User: A tyrosine sits amid the helices of this site on a Sel1-repeat containing protein, and I have an 89-residue minibinder to set against it.

The target is: MAFTELEVREAEDAIVAAANAEDMFRLGLIYSTDMEDCGPNFVEAHKWFSLAAMMGSLPAKAYREELKFEMSATDLTLAQRAARGWMTEHRAMLAA

The starting design is: HLKTIKELRGLLKKLKAKIDRFKRVYVDPGLPNDKAEVEAVFEAILADLIKVYAEVREAAGGTKAGKKLREDVIYAQLDAFTIYQKAMQ

The predicted pose of the binder on its target:
């Protein structure tokens, strides 16, 4: 069974409203699935696992390390930039 | 010595049974839980799922069967996480 883009958008919107490590970890897991039969999005998965790990999720840290074996150096750079960009955009909420 | 896909599917089946038992103990009764106990049991299930995920990568990560099995581990993890959230409410 595949997750839809609507389900993913709803999950992301919930995080924007009230960020927490558990919801971020869930997003990382969702992006690791075969979304709508398009295959996993490991760049997004790594991004969300990185954000969840920053918020204290130990399982997110572990899954992030496993994803490196699926990702090129370019993909890893993109994921790291995406995580930093998200943090910068939502700095006020994360500080709260 | 690497495990076969069949052995790893068997391990996942046992972990899914552990997830079902976790739900029956901590969610289905509808009673308050000791949160430290719930976290400890859940962390053990998490560790086992992550281990299977890594072992599939090592044994068969480049194969279609290995990729499918790793995806099945992720779905089991999502299910376990949903049950955990209910157990912590």
């Amino acid at each position: 069974m595949a997750f839809t883009e609507l389900e993913v958008r709803e999950a992301e919107d919930a995080i924007v409203a009230a960020a927490n490590a558990e919801d971020m970890f869930r997003l990382g897991l969702i992006y690791s699935t075969d979304m709508e039969d398009c295959g996993p999005n490991f760049v997004e998965a790594h991004k969300w696992f990185s954000l969840a790990a920053m918020m204290g999720s130990l399982p997110a840290k572990a899954y992030r390390e496993e994803l490196k074996f699926e990702m090129s150096a370019t993909d890893l750079t993109l994921a790291q930039r995406a995580a930093r960009g998200w943090m910068t955009e939502h700095r006020a909420m994360l500080a709260a | 010595h690497l495990k076969t896909i069949k052995e790893l599917r068997g391990l996942l089946k046992k972990l899914k049974a552990k997830i079902d038992r976790f739900k029956r103990v901590y969610v289905d009764p509808g009673l308050p839980n000791d949160k430290a106990e719930v976290e400890a049991v859940f962390e053990a299930i998490l560790a086992d799922l992550i281990k299977v995920y890594a072992e599939v990568r090592e044994a068969a990560g480049g194969t279609k069967a290995g990729k499918k099995l790793r995806e099945d581990v992720i779905y089991a993890q999502l299910d376990a996480f949903t049950i955990y959230q209910k157990a912590m409410q």

How do they meet?

Model: Every structure and binding outcome here is a computed prediction, not a measurement. That tyrosine, the target's Tyr63, touches Ile50 and Tyr53 on the binder's second helix and Ile74 and Gln77 on its third. Nearby, binder Arg57 pairs with target Glu66, and binder Arg70 with Glu66 and Glu70. Each mutant is compared with the working design, the best so far.

User: Does I50E improve binding to the target?

Model: No, predicted binding is far worse. The binder's Ile50 rests against the target's Pro59, Ala62 and Tyr63, whereas the glutamate mutant has no reliable placement. Burying a charge on this nonpolar patch is probably too costly.

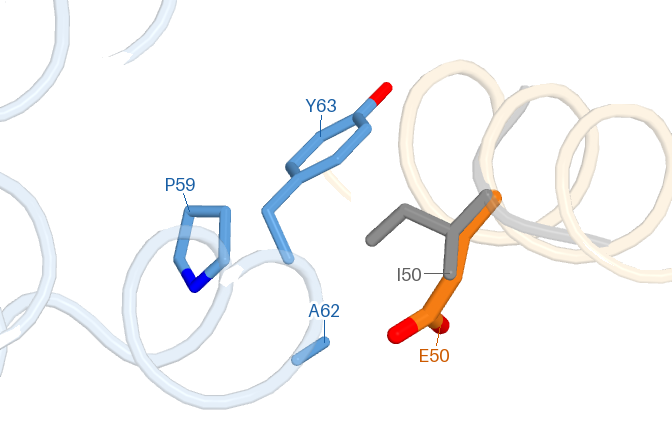
I50E is overlaid on the earlier pose, with the old side chain gray, the new one orange, and target Pro59, Ala62 and Tyr63 blue. These views use one predicted model apiece and draw its polar contacts as dashes; the description keeps to bonds found in a majority of the models.

User: Is Q77F favourable or unfavourable for binding?

Model: Strongly unfavourable, as modelled. The binder's Gln77 lies against target Phe25, Leu29 and Tyr63 and hydrogen-bonds to that tyrosine. With phenylalanine, no convincing complex forms. The ring cannot make that bond and may be too bulky for the space.

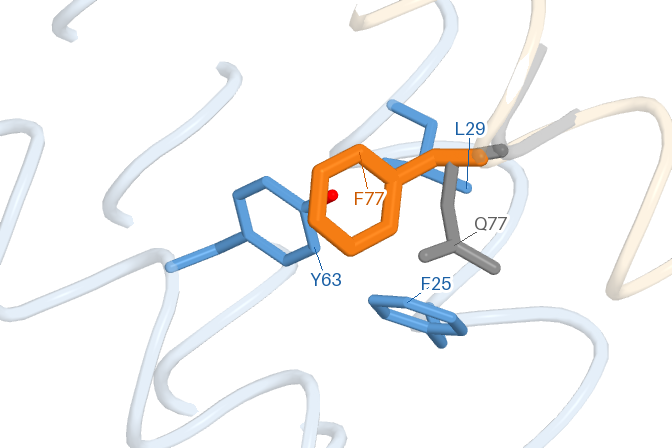
Q77F is overlaid on the earlier pose beside target Phe25, Leu29 and Tyr63.

User: With I74H, is binding tightened or loosened?

Model: Loosened, by the look of the prediction. Binder Ile74 touches target Leu29, Ser32 and Tyr63, but histidine keeps only Ser32, and binder Glu71 loses its hold on target Asp34. A flat, polar ring seems a poor substitute for a branched hydrocarbon here.

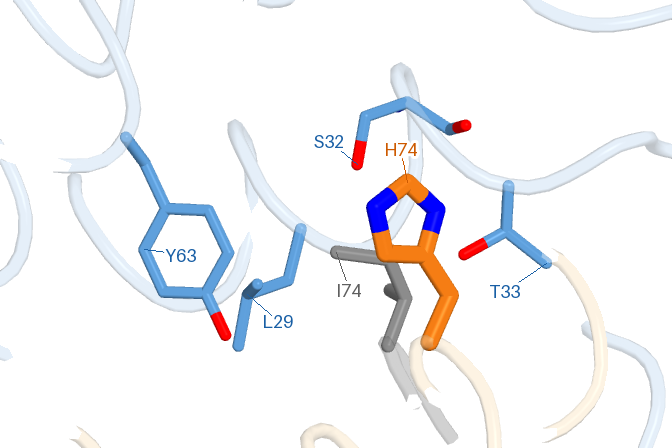
I74H is shown among target Leu29, Ser32, Thr33 and Tyr63.

User: Does Q85Y improve binding?

Model: No, it makes computed binding much worse. Gln85, on the binder's third helix, only grazes target Glu22 and Asp23, yet the mutant cannot be placed with confidence. Such faint contacts don't explain the drop, though the ring may lack room.

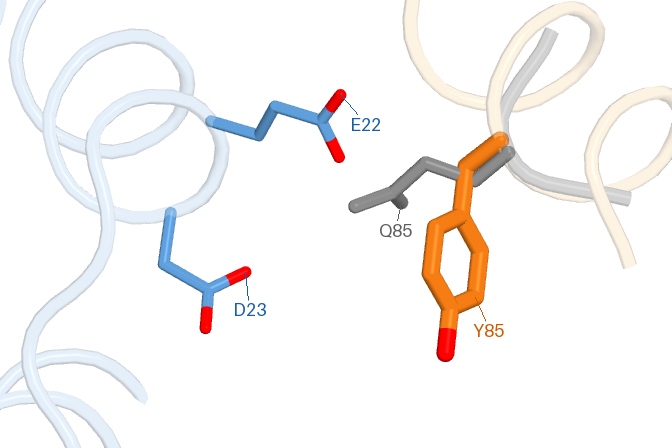
Q85Y is overlaid on the earlier pose near target Glu22 and Asp23.

User: State whether E71Q is favourable or unfavourable.

Model: Highly favourable in the prediction, and it enters the working design. Glu71, on the binder's third helix, hydrogen-bonds to the backbone of target Asp34 but brings two negative charges together. Glutamine keeps that bond, adds one to the backbone of target Ser32 and touches Thr33. The likely reason is that its amide removes the repulsion and supplies a hydrogen-bond donor at the same reach. Elsewhere, binder Tyr84 gains a hydrogen bond to target Glu22, while binder Phe81 leaves target Phe25.

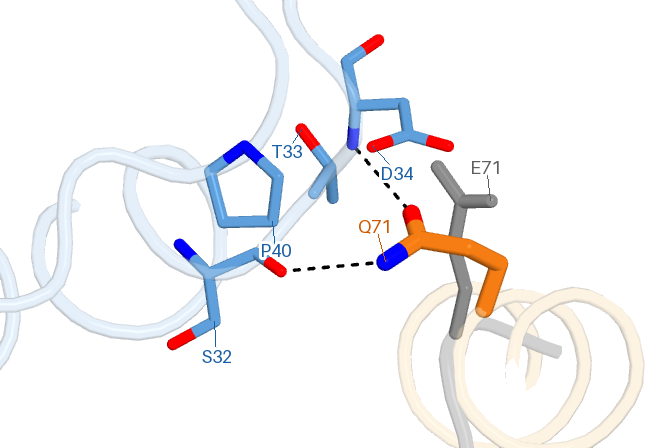
E71Q is shown with target Ser32, Thr33, Asp34 and Pro40.

User: Does R70F tighten or loosen binding?

Model: It is expected to loosen it greatly. In the working design, Arg70 on the binder's third helix merely brushes target Glu70, yet phenylalanine leaves no dependable pose. That contact hardly accounts for the result; losing a positive charge near the target's glutamates may matter.

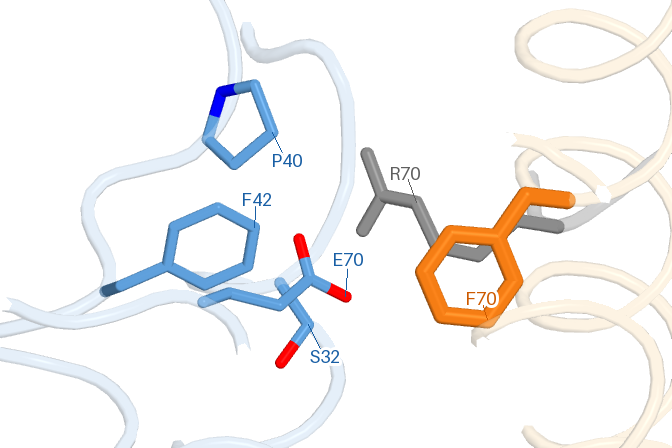
R70F is overlaid on the earlier pose with target Ser32, Pro40, Phe42 and Glu70.

User: Does Q71K improve binding?

Model: No, modelled binding is far worse. The binder's Gln71 bonds to the backbone of target Ser32 and Asp34. Lysine instead reaches the target's Met1, Ala2 and Phe3, bonding to the Ala2 backbone and forming a salt bridge with Glu7. The binder shifts: its Tyr53 gains target Ser32, its Arg57 trades Phe69 for Phe42, its Ile74 loses Tyr63 and its Tyr75 loses Thr33. The long, charged side chain apparently cannot fit where the amide does.

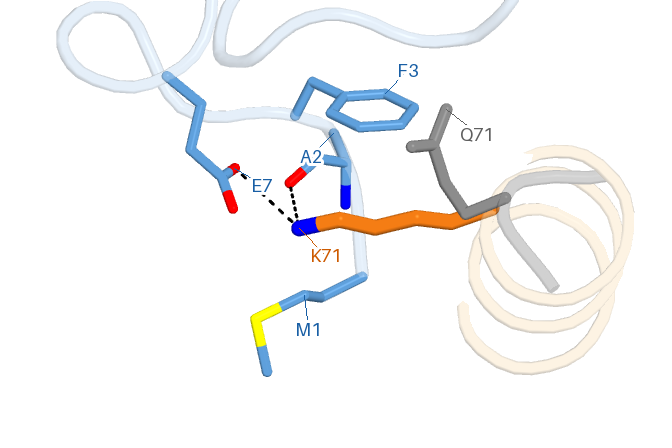
Q71K is shown with the old binder overlaid on the new pose, beside target Met1, Ala2, Phe3 and Glu7.

User: Is Q85A favourable or unfavourable?

Model: Neither; the prediction looks neutral, so glutamine stays. Binder Gln85 just skims target Asp23, and alanine makes no lasting contact. This suggests that tyrosine's trouble here comes from added bulk more than from losing glutamine.

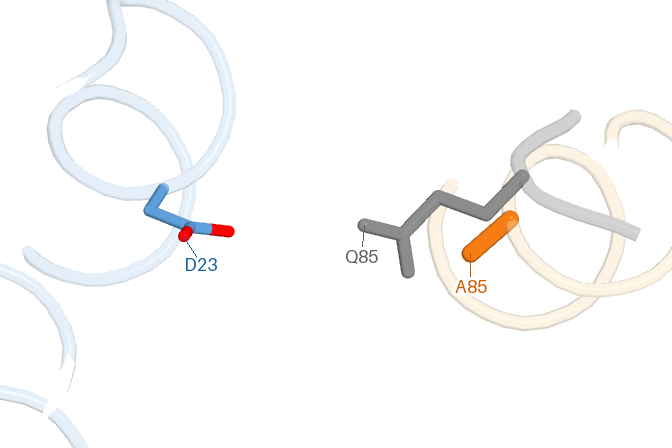
Q85A is shown near target Asp23.

User: With F81L, is binding tightened or loosened?

Model: Tightened, according to the prediction, so the working design becomes E71Q+F81L. Phe81, on the binder's third helix, leans on target Glu22 and Arg26, while leucine lies against Phe25 and Arg26. The smaller, more flexible side chain may nestle better beside the target's ring, even though binder Tyr84 loses its hydrogen bond to Glu22.

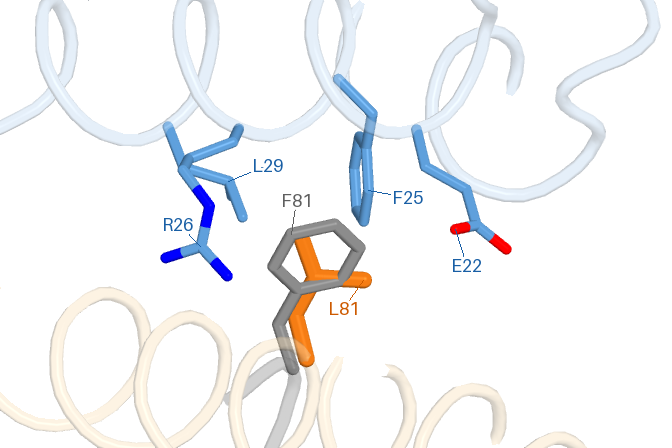
F81L is shown among target Glu22, Phe25, Arg26 and Leu29.

User: Does E43L improve binding?

Model: No, it's predicted to be roughly neutral and is not kept. Neither side chain at this position on the binder's second helix holds a contact with the target. Binder Ile50 slips off target Pro59 at no evident cost.

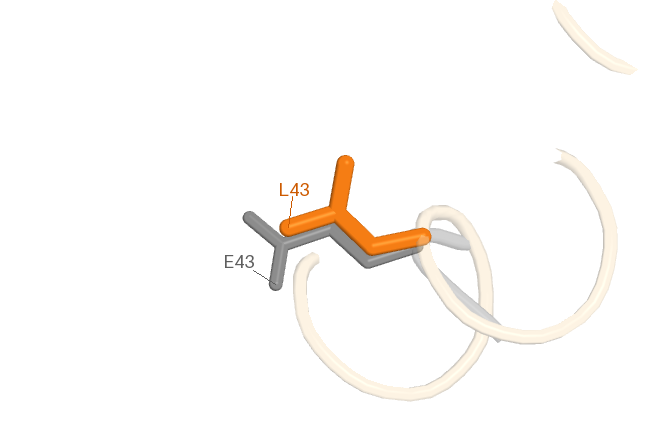
E43L is shown with no target residue close enough to draw.

User: State whether L46I is favourable or unfavourable.

Model: Neither, as computed, so the working design stands. Leu46, on the binder's second helix, touches target Phe25 and Pro59, and isoleucine keeps only Pro59. Reaching Phe25 from here seems dispensable.

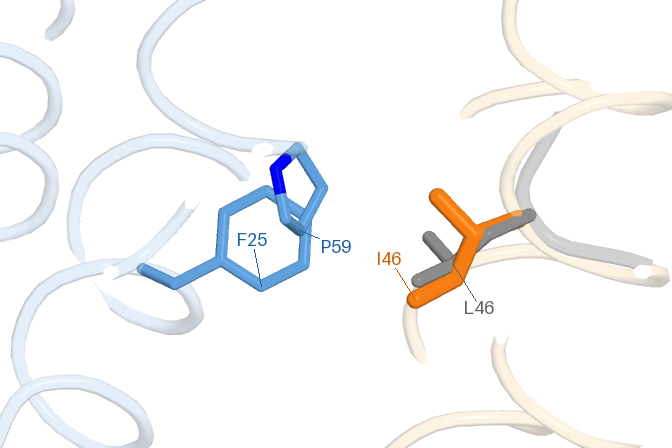
L46I is shown beside target Phe25 and Pro59.

User: Does Q71H tighten or loosen binding?

Model: It loosens predicted binding. Histidine still touches target Thr33 and Asp34 but lacks glutamine's hydrogen bonds to the Ser32 and Asp34 backbone. Binder Gln77 also loses its bond to target Tyr63. The rigid ring probably cannot aim its polar atoms as the amide does.

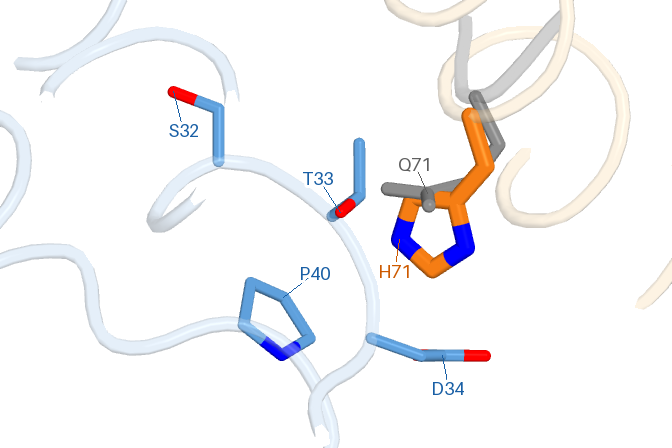
Q71H is shown with target Ser32, Thr33, Asp34 and Pro40.

User: Does L11D improve binding?

Model: No, modelled binding is about the same, and leucine stays. Neither residue engages the target from this spot on the binder's first helix. That doesn't establish whether the binder's own fold is as stable with aspartate.

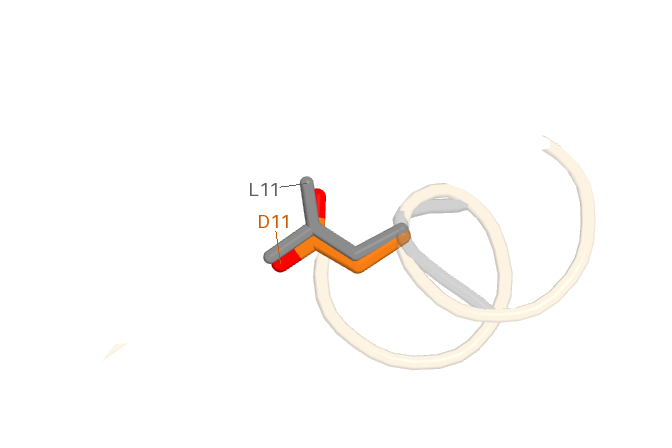
L11D is shown with no target residue in drawing range.

User: Is I50M favourable or unfavourable?

Model: Neither; it looks neutral in the prediction and is not adopted. Methionine keeps isoleucine's contacts with target Ala62 and Tyr63 and swaps Pro59 for Glu66, which binder Ala54 stops touching. Set beside I50E, this suggests that nonpolar character matters more than exact shape.

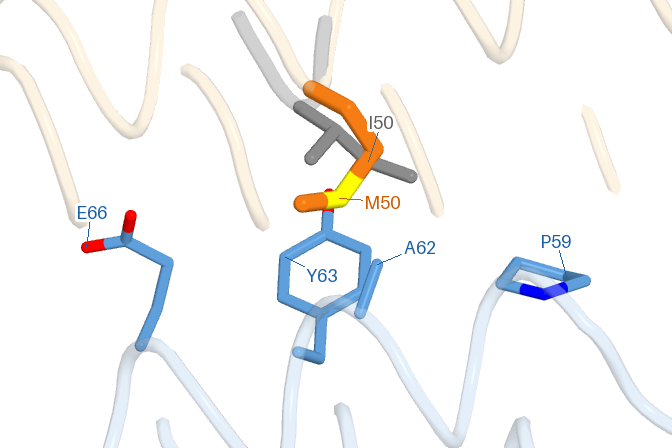
I50M is shown among target Pro59, Ala62, Tyr63 and Glu66.

User: With Y84H, is binding tightened or loosened?

Model: Seemingly neither, as modelled, so tyrosine remains. Tyr84, on the binder's third helix, rests on target Glu22, and histidine hydrogen-bonds to it instead. The exchange appears about even.

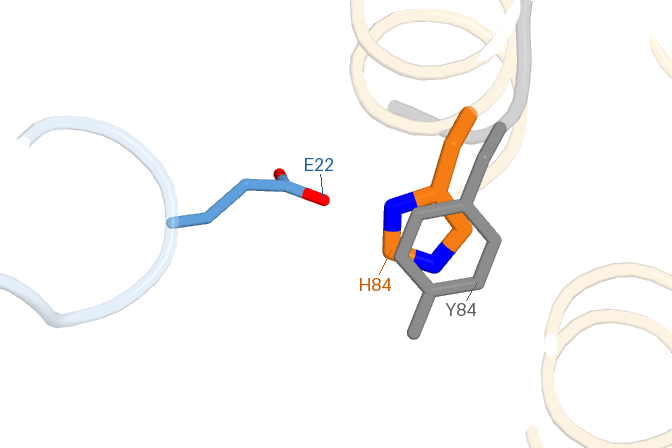
Y84H is shown beside target Glu22.

User: Does L46S improve binding?

Model: Yes, predicted binding improves, and the mutation is carried forward. Serine keeps leucine's contact with target Pro59 and gives up Phe25. Elsewhere, binder Arg70 settles against target Glu66 as binder Ala54 leaves it, and binder Gln85 gains a hydrogen bond to target Asp23. The local contacts don't explain the gain, since isoleucine makes the same one without benefit. Perhaps a smaller residue lets the helices seat better.

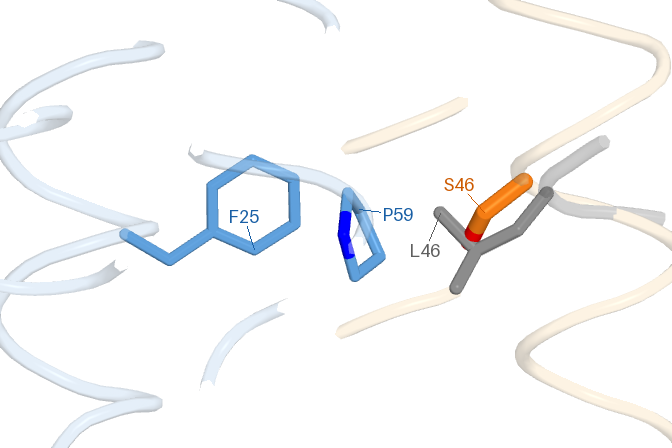
L46S is shown beside target Phe25 and Pro59.

User: Which design ranks highest overall?

Model: L46S+E71Q+F81L, which is predicted to bind far better than the start and has a confidently modelled interface.

Its sequence is: HLKTIKELRGLLKKLKAKIDRFKRVYVDPGLPNDKAEVEAVFEAISADLIKVYAEVREAAGGTKAGKKLRQDVIYAQLDALTIYQKAMQ

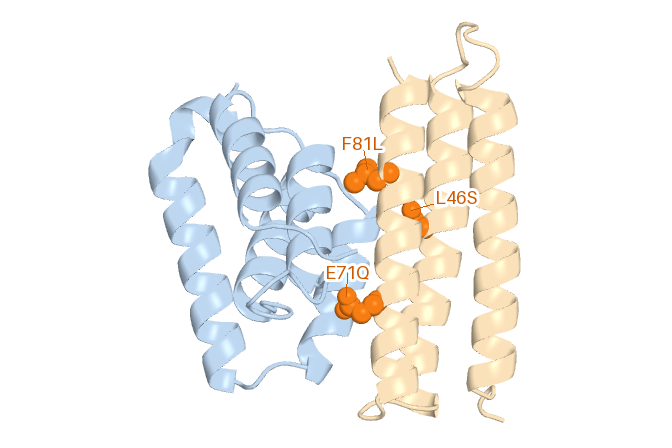
The whole complex shows the target in pale blue and the binder in pale orange, with the L46S+E71Q+F81L side chains as orange spheres.

User: What does this target want from a binder?

Model: The predictions favour a nonpolar core around the target's Tyr63 and Leu29, with isoleucine or methionine at binder position 50 and isoleucine at 74. They also favour neutral amides with well-placed hydrogen bonds: binder Gln77 to Tyr63, and binder Gln71 to the target backbone at Ser32 and Asp34. Leucine is preferred to phenylalanine at binder position 81, and serine to leucine or isoleucine at 46.

Binder Arg70 pairs with the target's Glu66 and Glu70 in the best design and looks worth keeping. The binder's Tyr53, Arg57, Tyr75 and Leu78 also line the interface, though no mutant tests them. Its positions 11, 43 and 84 tolerate the changes tried, and 85 accepts alanine.

On the binder, the predictions argue against a negative charge at 50, either charge at 71, histidine at 71 or 74, and large aromatic rings at 70, 77 or 85.